The target is a bacterial shikimate kinase, with this sequence: MDRIYIVGYMGAGKTTAARRLAQRMGWEVVDTDALFEEKYKISVNDFFNKYDEPLYRKLESEVLKATESLDHVVVSTGGGTACFFDNMDWMNQHGLTVFLRISPQAAVDRVIHSRHKRPLVEGKSEEELTEFVNQHYASRLPFYEQARITAKSEDFDIESLMEAIKDIL

The starting design is a 63-residue minibinder: MSEIIDILIEMMSFLNSEERFLREELKESGGNPEIQKELEAVEEIDKKVFKLLNKELKKDEEQ

Folding the sequences together gives this model.
């Protein structure tokens, strides 16, 4: 298996975790948001604001599935990627999936500190954000939990993750 | 996905690239009105491409 997919909620630190894992494995890191932005010549946030979510999700899924041609990569995915179409099942068939789990409270805190960069939460009050995140994360959790490995974000332990990967490989 | 949908998506990507280029030129020129006018024309075309793309995607889903 030559691909690892990092899934998880917004604010979990997926790109940072992906870089650390890739460095330890001697692999490359790929960020699907970066691939999207390079292909369509527009940032994910601007795409959401200029166009709409259904179009974004369709093109996001195509970008994800194009990673099939890459080997020895750790792929950081967007917070919603696993939750649409057959994407989660697809990732499980084409690589090893890792859910970078964040507690609901930590997710709220990280979203509050970055809400101006996130189209789904832009403009919400702190109280509105708390309720939104709790409900939104709960609705997405069943998708992330289909991952082969779960690793904690808050006390990210790269050694434990490496051991879990070795046990499967 | 129909050939028309593929072409419209390619046009969208091209228009986004052109908008980024024109925004950079506008900034470097200190707000040149001719560049601003060109940017607005490209943005208007982009809106039309998006409307057509949505129309075509709806037809594809209904089949």
């Amino acid at each position: 298996m030559d691909r690892i997919y990092i899934v998880g909620y917004m604010g979990a630190g997926k790109t940072t975790a992906a870089r650390r894992l890739a460095q330890r494995m001697g692999w490359e890191v790929v960020d699907t948001d970066a691939l999207f932005e390079e292909k369509y010549k527009i940032s994910v946030n601007d795409f959401f604001n200029k166009y709409d979510e259904p179009l974004y999700r369709k093109l996001e899924s195509e970008v994800l599935k194009a990673t099939e041609s890459l080997d020895h990569v750790v792929v950081s995915t967007g917070g919603g990627t696993a939750c649409f179409f057959d994407n989660m099942d697809w990732m499980n068939q084409h690589g090893l999936t890792v859910f970078l789990r964040i507690s609901p409270q930590a997710a709220v805190d990280r979203v509050i500190h970055s809400r101006h960069k996130r189209p789904l939460v832009e403009g919400k009050s702190e109280e509105e954000l708390t309720e939104f995140v709790n409900q939104h994360y709960a609705s997405r959790l069943p998708f992330y939990e289909q991952a082969r490995i779960t690793a904690k974000s808050e006390d990210f332990d790269i050694e434990s993750l490496m051991e879990a990967i070795k046990d499967i490989l | 996905m129909s050939e028309i949908i593929d072409i419209l998506i390619e046009m969208m990507s091209f228009l986004n690239s052109e908008e980024r280029f024109l925004r950079e030129e506008l900034k470097e020129s200190g707000g040149n009105p001719e560049i601003q006018k060109e940017l607005e024309a490209v943005e208007e075309i982009d809106k039309k491409v998006f409307k057509l793309l949505n129309k075509e995607l709806k037809k594809d889903e209904e089949q």

It lays two helices against a patch of target helices and loops. On the binder's first helix, I9 and S13 rest on target Y40, M12 on target F47 and Y51, and S17 on target K41. Binder N16 lies against target K41 and I42 and hydrogen-bonds to K50, Y51 and the backbone of Y40, while binder E19 forms a salt bridge with target K50.

On the second helix, binder D46 also pairs with target K50, and both packs against and hydrogen-bonds to target Y51. Binder F50 covers target Y51, D52 and L55, binder L53 touches target L55, and binder L57 leans on target K58. All structures and outcomes here are computed, and none has been measured. Every substitution is in the binder, and each candidate is built on the running best, initially the starting design.

Owing to S13N and E19K together, the complex is predicted to weaken sharply. No reliable pose emerges, so the new contacts are unknown. Binder S13 sat on target Y40, and E19 paired with target K50. A lysine at 19 would replace that attraction with repulsion, a plausible cause of the loss.

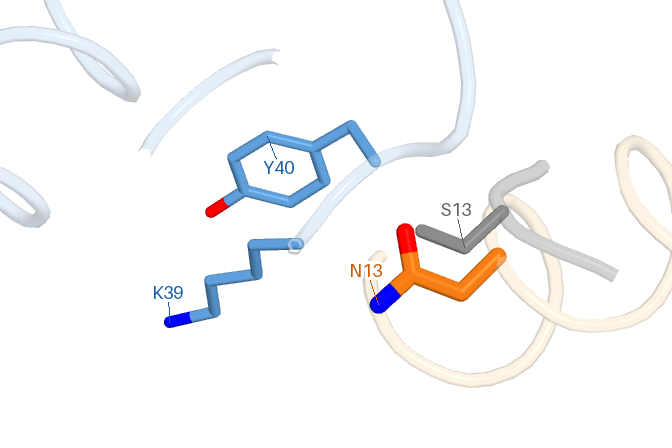
S13N near target K39 and Y40, with the old side chain in gray, the new one in orange and target residues in blue. Throughout, dashed lines are the polar contacts of just the one model drawn; the discussion ignores those that don't recur across predictions.

The binder with E19K and R20M is predicted to fall far short of the running best. Again it cannot be placed with confidence. Binder R20 only grazed target K41, so the charge reversal opposite target K50, shared with the previous candidate, is the likelier culprit.

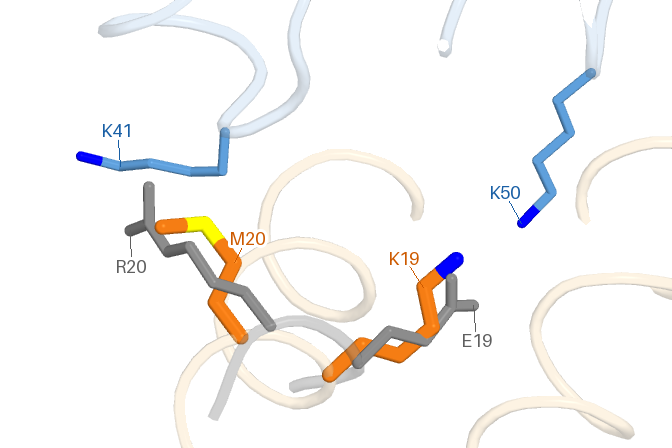
E19K and R20M with target K41 and K50.

D6R with E43N is an affinity-enhancing change in the prediction. Neither position holds a steady contact with the target before or after, so the contacts do not explain the gain. Both substitutions are carried forward in the new running best.

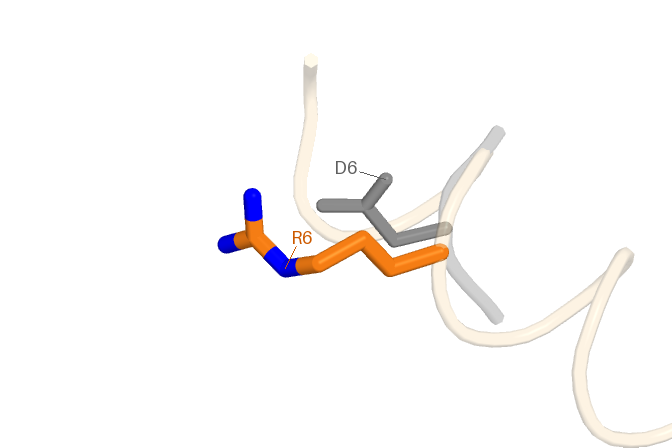
D6R, with no target residue close enough to be drawn.

The D46N and L53F candidate is expected to bind much less tightly than the running best. Its pose is uncertain. Asparagine could still hydrogen-bond to target Y51, but lacks the charge that binder D46 offered target K50. Phenylalanine also adds bulk where binder L53 met target L55, and either change could be responsible.

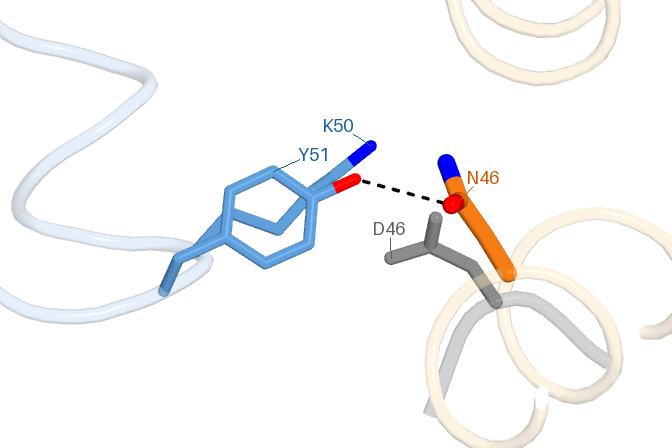
D46N with target K50 and Y51.

Once S13E and N16W are made, the predicted interaction is severely undermined. The model finds no dependable arrangement. Binder N16 fitted among target Y40, K41, I42, K50 and Y51, and a large indole probably cannot occupy that space or reproduce the amide's hydrogen bonds. The glutamate beside target Y40 may add to the cost.

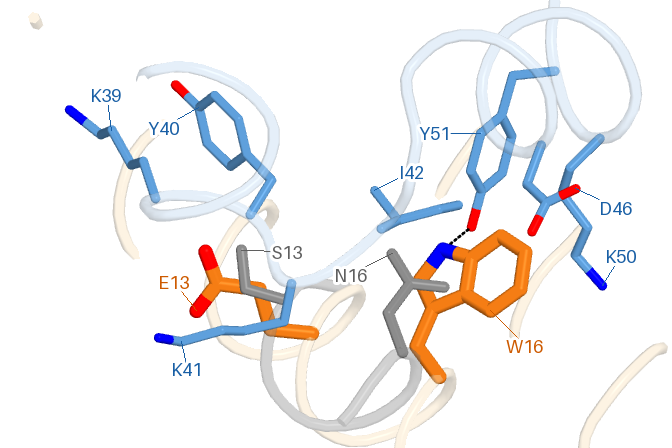
N16W and S13E with target K39, Y40, K41, I42, D46, K50 and Y51.

With S13E and E19A on the binder, predicted affinity decreases relative to the running best. Binder E13 stays on target Y40 and gains a salt bridge with K39, but A19 has no hold on target K50. Binder M12 comes onto target Y40 as I9 leaves it. The new charge pair apparently does not make up for the lost one.

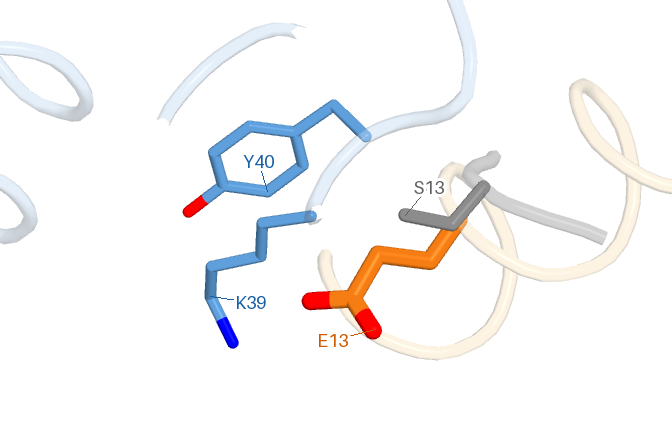
S13E with target K39 and Y40.

Owing to N16E and E19Q, the modelled complex weakens greatly. There is no trustworthy pose to inspect. The pair moves a negative charge from binder position 19 to 16, removing the original salt bridge to target K50 and an amide that can donate hydrogen bonds. This suggests that an acid merely somewhere near the lysine is not enough.

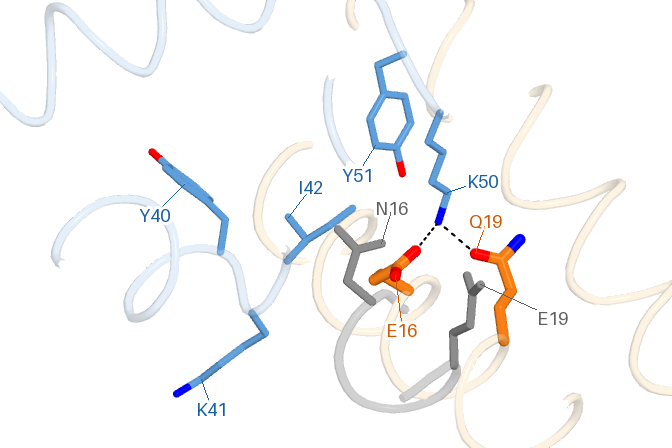
N16E and E19Q with target Y40, K41, I42, K50 and Y51.

The binder with S13V and F50V is predicted to underperform the running best by a wide margin. Binder V13 still meets target Y40, but V50 reaches only Y51, giving up D52 and L55. Binder D46 no longer packs against target Y51, and S17 leaves target K41. New contacts, including a salt bridge from binder R6 to target E62, do not appear to compensate for the missing ring.

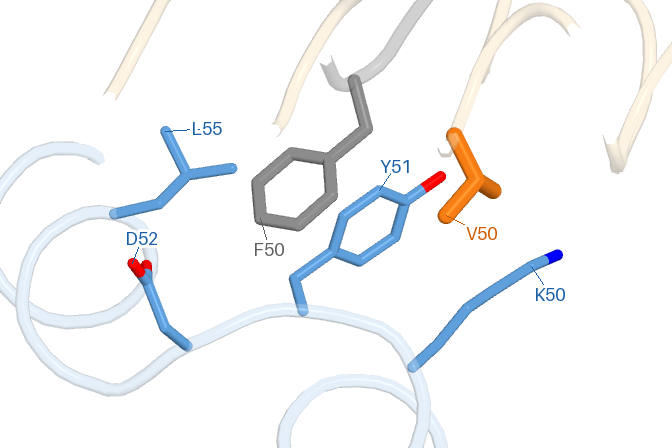
F50V with target K50, Y51, D52 and L55.

E19R with L57A is computed to be a strongly affinity-reducing change. Neither new side chain engages the target, so the links to target K50 and K58 are gone. Binder N16, though unchanged, also loses target I42 and its hydrogen bonds to K50 and Y51, even as binder R6 and I9 reach target E62 and L59. A positive charge at 19 may unsettle the neighboring polar network.

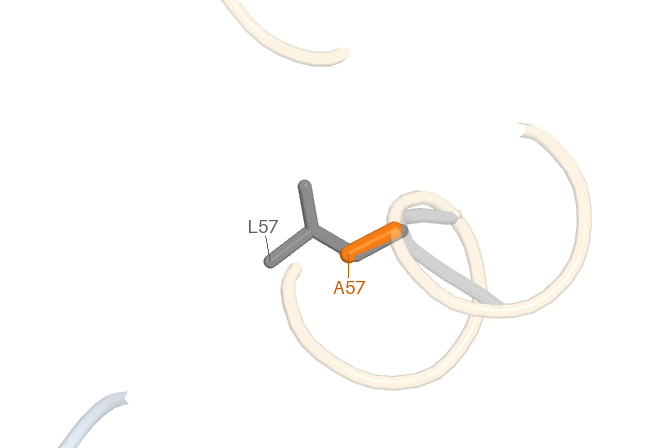
L57A, with the old binder laid onto the new pose and no target residue close enough to be drawn.

The S13T and N54K candidate is expected to bind more tightly than the running best. Threonine keeps the hydroxyl and adds a methyl, and it touches target K41 as well as Y40. Binder N54 only brushed target D52, whereas lysine forms a salt bridge with it. Either could account for the gain, which comes despite binder N16 losing its hydrogen bond to the target Y40 backbone. Both substitutions join the running best.

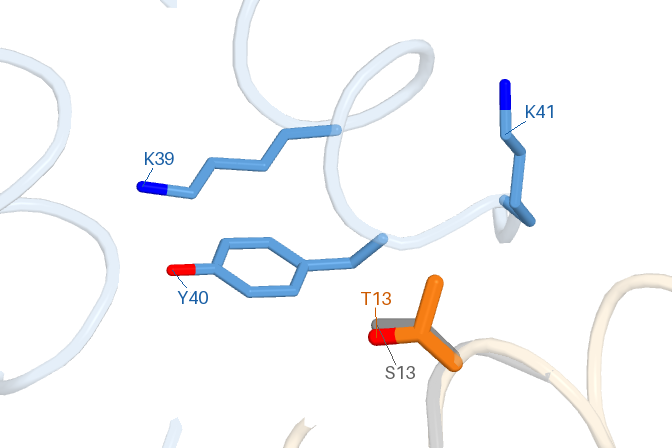
S13T with target K39, Y40 and K41.

Once T13A and F50V are made, the predicted interaction is weakened. Binder A13 keeps target Y40 but loses K41, and V50 again holds only target Y51. Binder M12 shifts from target F47 and Y51 to Y40, and S17 parts from target K41. Although binder N16 recovers its hydrogen bond to the target backbone and K54 touches target L55, the smaller side chains seem to leave the interface underfilled.

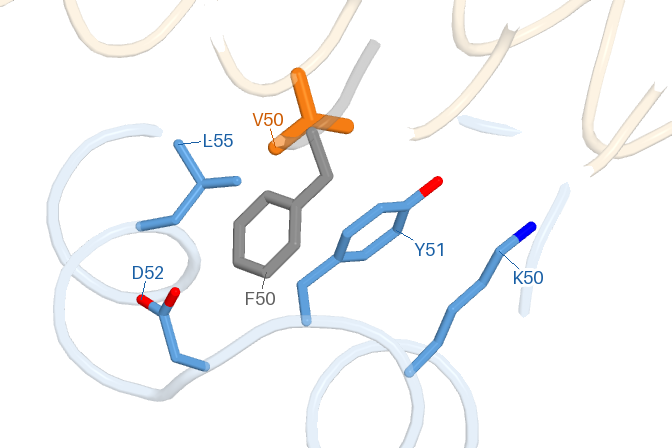
F50V with target K50, Y51, D52 and L55.

With E19M and L53F, computed affinity drops far below the running best. Uncharged methionine hardly reaches target K50, while phenylalanine contacts target L55 just as leucine did. Binder M12, D46 and F50 lose packing against target F47, Y51 and D52 respectively, although binder M1 and R6 pick up target K58 and E62. The missing salt bridge is a likely cost, and the larger ring may also disturb the fit.

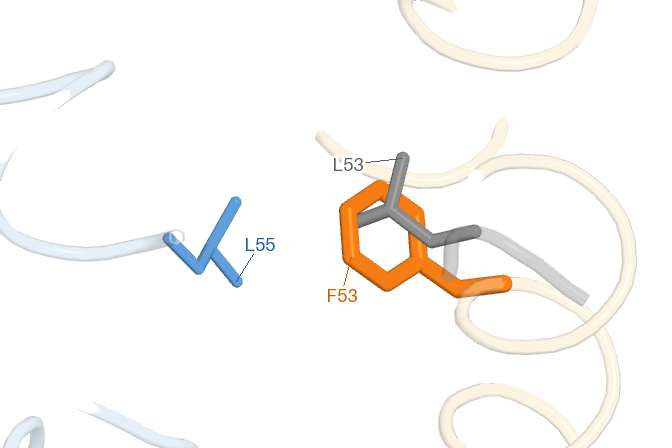
L53F with target L55.

Owing to M12Y and T13W, the complex is predicted to become much weaker. No convincing pose is found. Binder M12 lay against target F47 and Y51, and T13 against target Y40 and K41. Adjacent aromatic rings may be too bulky for a surface that suited a flexible chain and a small one.

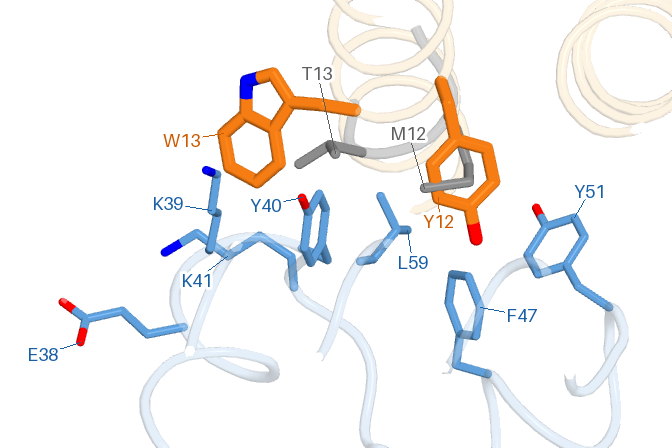
M12Y and T13W with target E38, K39, Y40, K41, F47, Y51 and L59.

The binder with F50V and K54M trails the running best badly in predicted binding. Valine once more retains only target Y51, and binder D46 loses its packing on that ring. Methionine touches target D52 but cannot pair with its charge. Valine at binder position 50 has now fared poorly alongside three different substitutions, which points to a need for phenylalanine's broad surface.

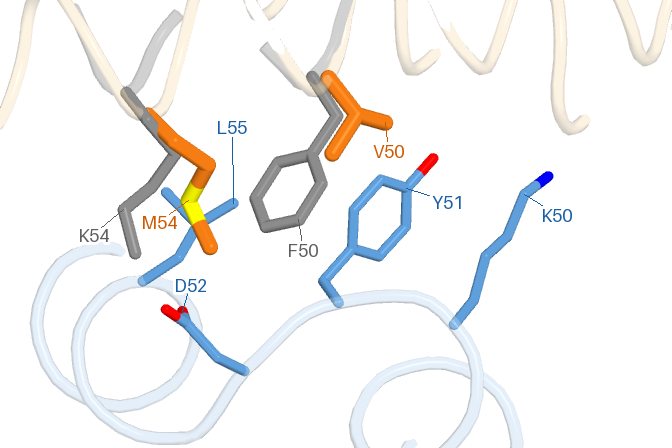
F50V and K54M with target K50, Y51, D52 and L55.

N16S with E19N brings a large reduction in modelled affinity. Binder S16 still rests on target K41 and I42 but makes no hydrogen bond to K50 or Y51, and binder N19 scarcely meets target K50. Both replacements are polar, so length and charge seem to matter here beyond polarity alone.

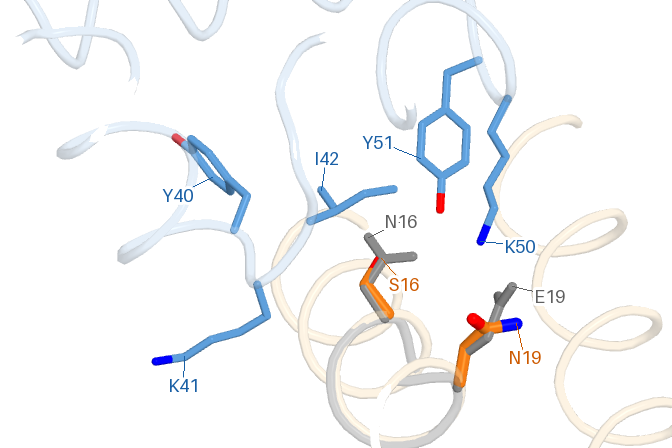
N16S and E19N with target Y40, K41, I42, K50 and Y51.

The S17K and L53I candidate is expected to bind about as tightly as the running best. Binder K17 lies against target K41 as serine did, I53 keeps target L55, and binder R6 pairs with target E62. Both positions appear to have some latitude, with isoleucine preserving leucine's size and hydrophobicity. Neither substitution is carried forward.

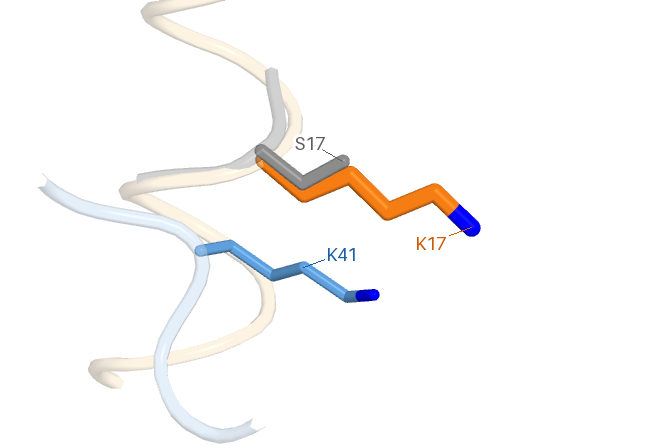
S17K with target K41.

Once S17G and L57E are made, the predicted interaction is strengthened. Glycine gives up most of the contact with target K41, while glutamate turns simple packing against target K58 into a salt bridge. Binder M1, R6 and I9 also engage target K58, E62 and L59 respectively, though M12 leaves target F47. The new charge pair is an attractive explanation, but its effect cannot be separated from the glycine's. This candidate becomes the running best.

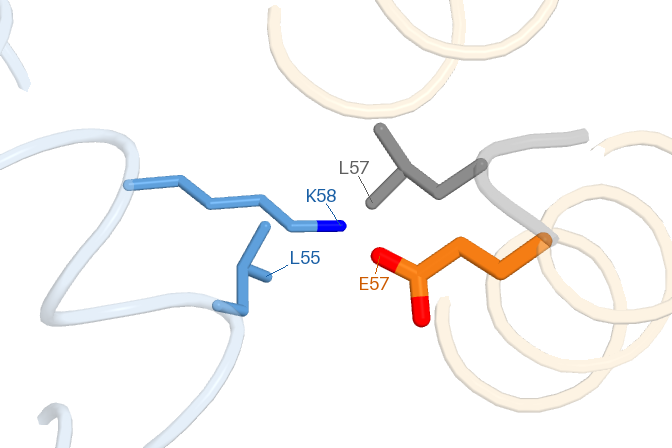
L57E with target L55 and K58.

With R6S and K54W, predicted affinity falls steeply relative to the running best. Binder S6 loses the salt bridge to target E62, and W54 only skims target D52, where lysine had made a charge pair. Binder M1 and I9 also leave target K58 and L59. Added packing by binder M12 on target F47 and E57 on target K58 seems a poor exchange for those electrostatic links.

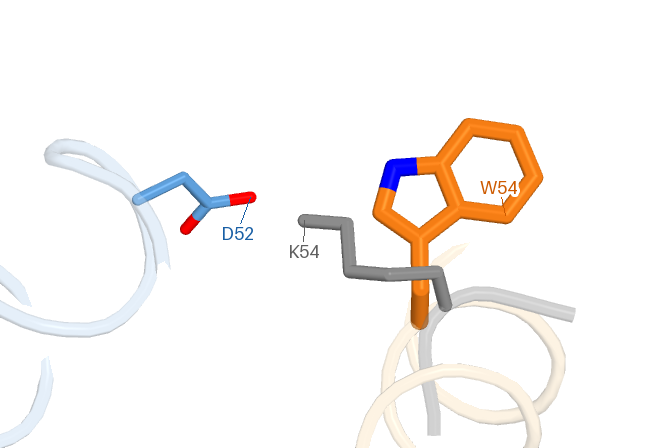
K54W with target D52.

Owing to N16L and E19L, the computed complex weakens drastically. Its pose is unresolved. Leucine can replace neither binder N16's hydrogen bonds to target K50 and Y51 nor E19's salt bridge, so those target groups would probably face hydrocarbon with no polar partner from either position.

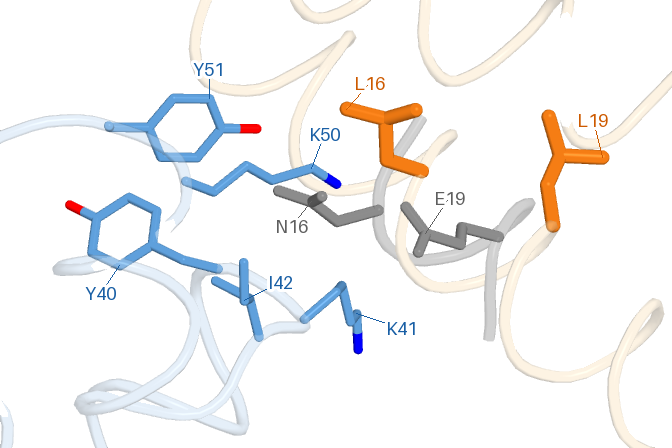
N16L and E19L, laid onto the earlier design's pose, with target Y40, K41, I42, K50 and Y51.

The best design overall carries D6R, S13T, S17G, E43N, N54K and L57E: MSEIIRILIEMMTFLNGEERFLREELKESGGNPEIQKELEAVNEIDKKVFKLLKKEEKKDEEQ

It is predicted to bind far better than the starting design, with a confidently modelled interface. In that model the unchanged binder R20 also forms a salt bridge with target E37, and both packs against target K41 and hydrogen-bonds to its backbone.

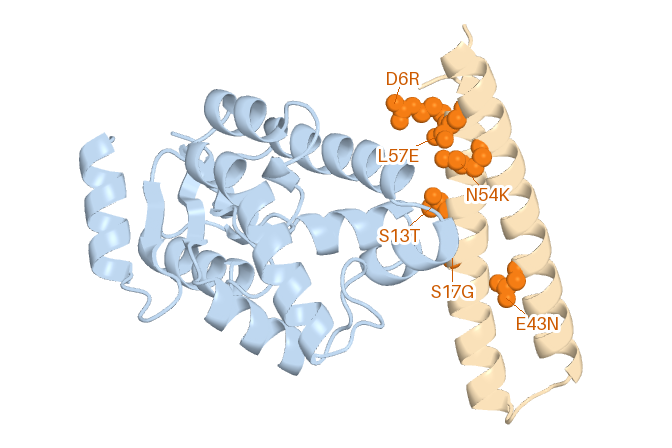
The whole final complex, with the target in pale blue, the binder in pale orange and the side chains that differ from the start as orange spheres.

The predictions favor a polar core around target K50 and Y51, supplied by binder N16, E19 and D46. Every candidate that changes one of them does worse, though always with a second substitution present. Keep the amide at 16 and both acids, and especially avoid a positive charge at 19.

Around that core, they favor closely matched packing: binder F50 over target Y51 and D52, flexible M12 against target Y51, I9 against target Y40 and L59, and a small threonine at 13 against target Y40 and K41. Leucine or isoleucine suits binder position 53, opposite target L55, and position 17 appears tolerant. Valine at 50 and aromatic rings at 12, 13, 16 or 53 occur only in candidates with weaker predicted binding.

At the edges, the predictions favor complementary charges: binder K54 for target D52, binder E57 for target K58 and binder R6 for target E62, with binder R20 available to target E37. These are best added with the core intact, since no new peripheral salt bridge rescues a candidate that has lost the pairing of binder E19 with target K50.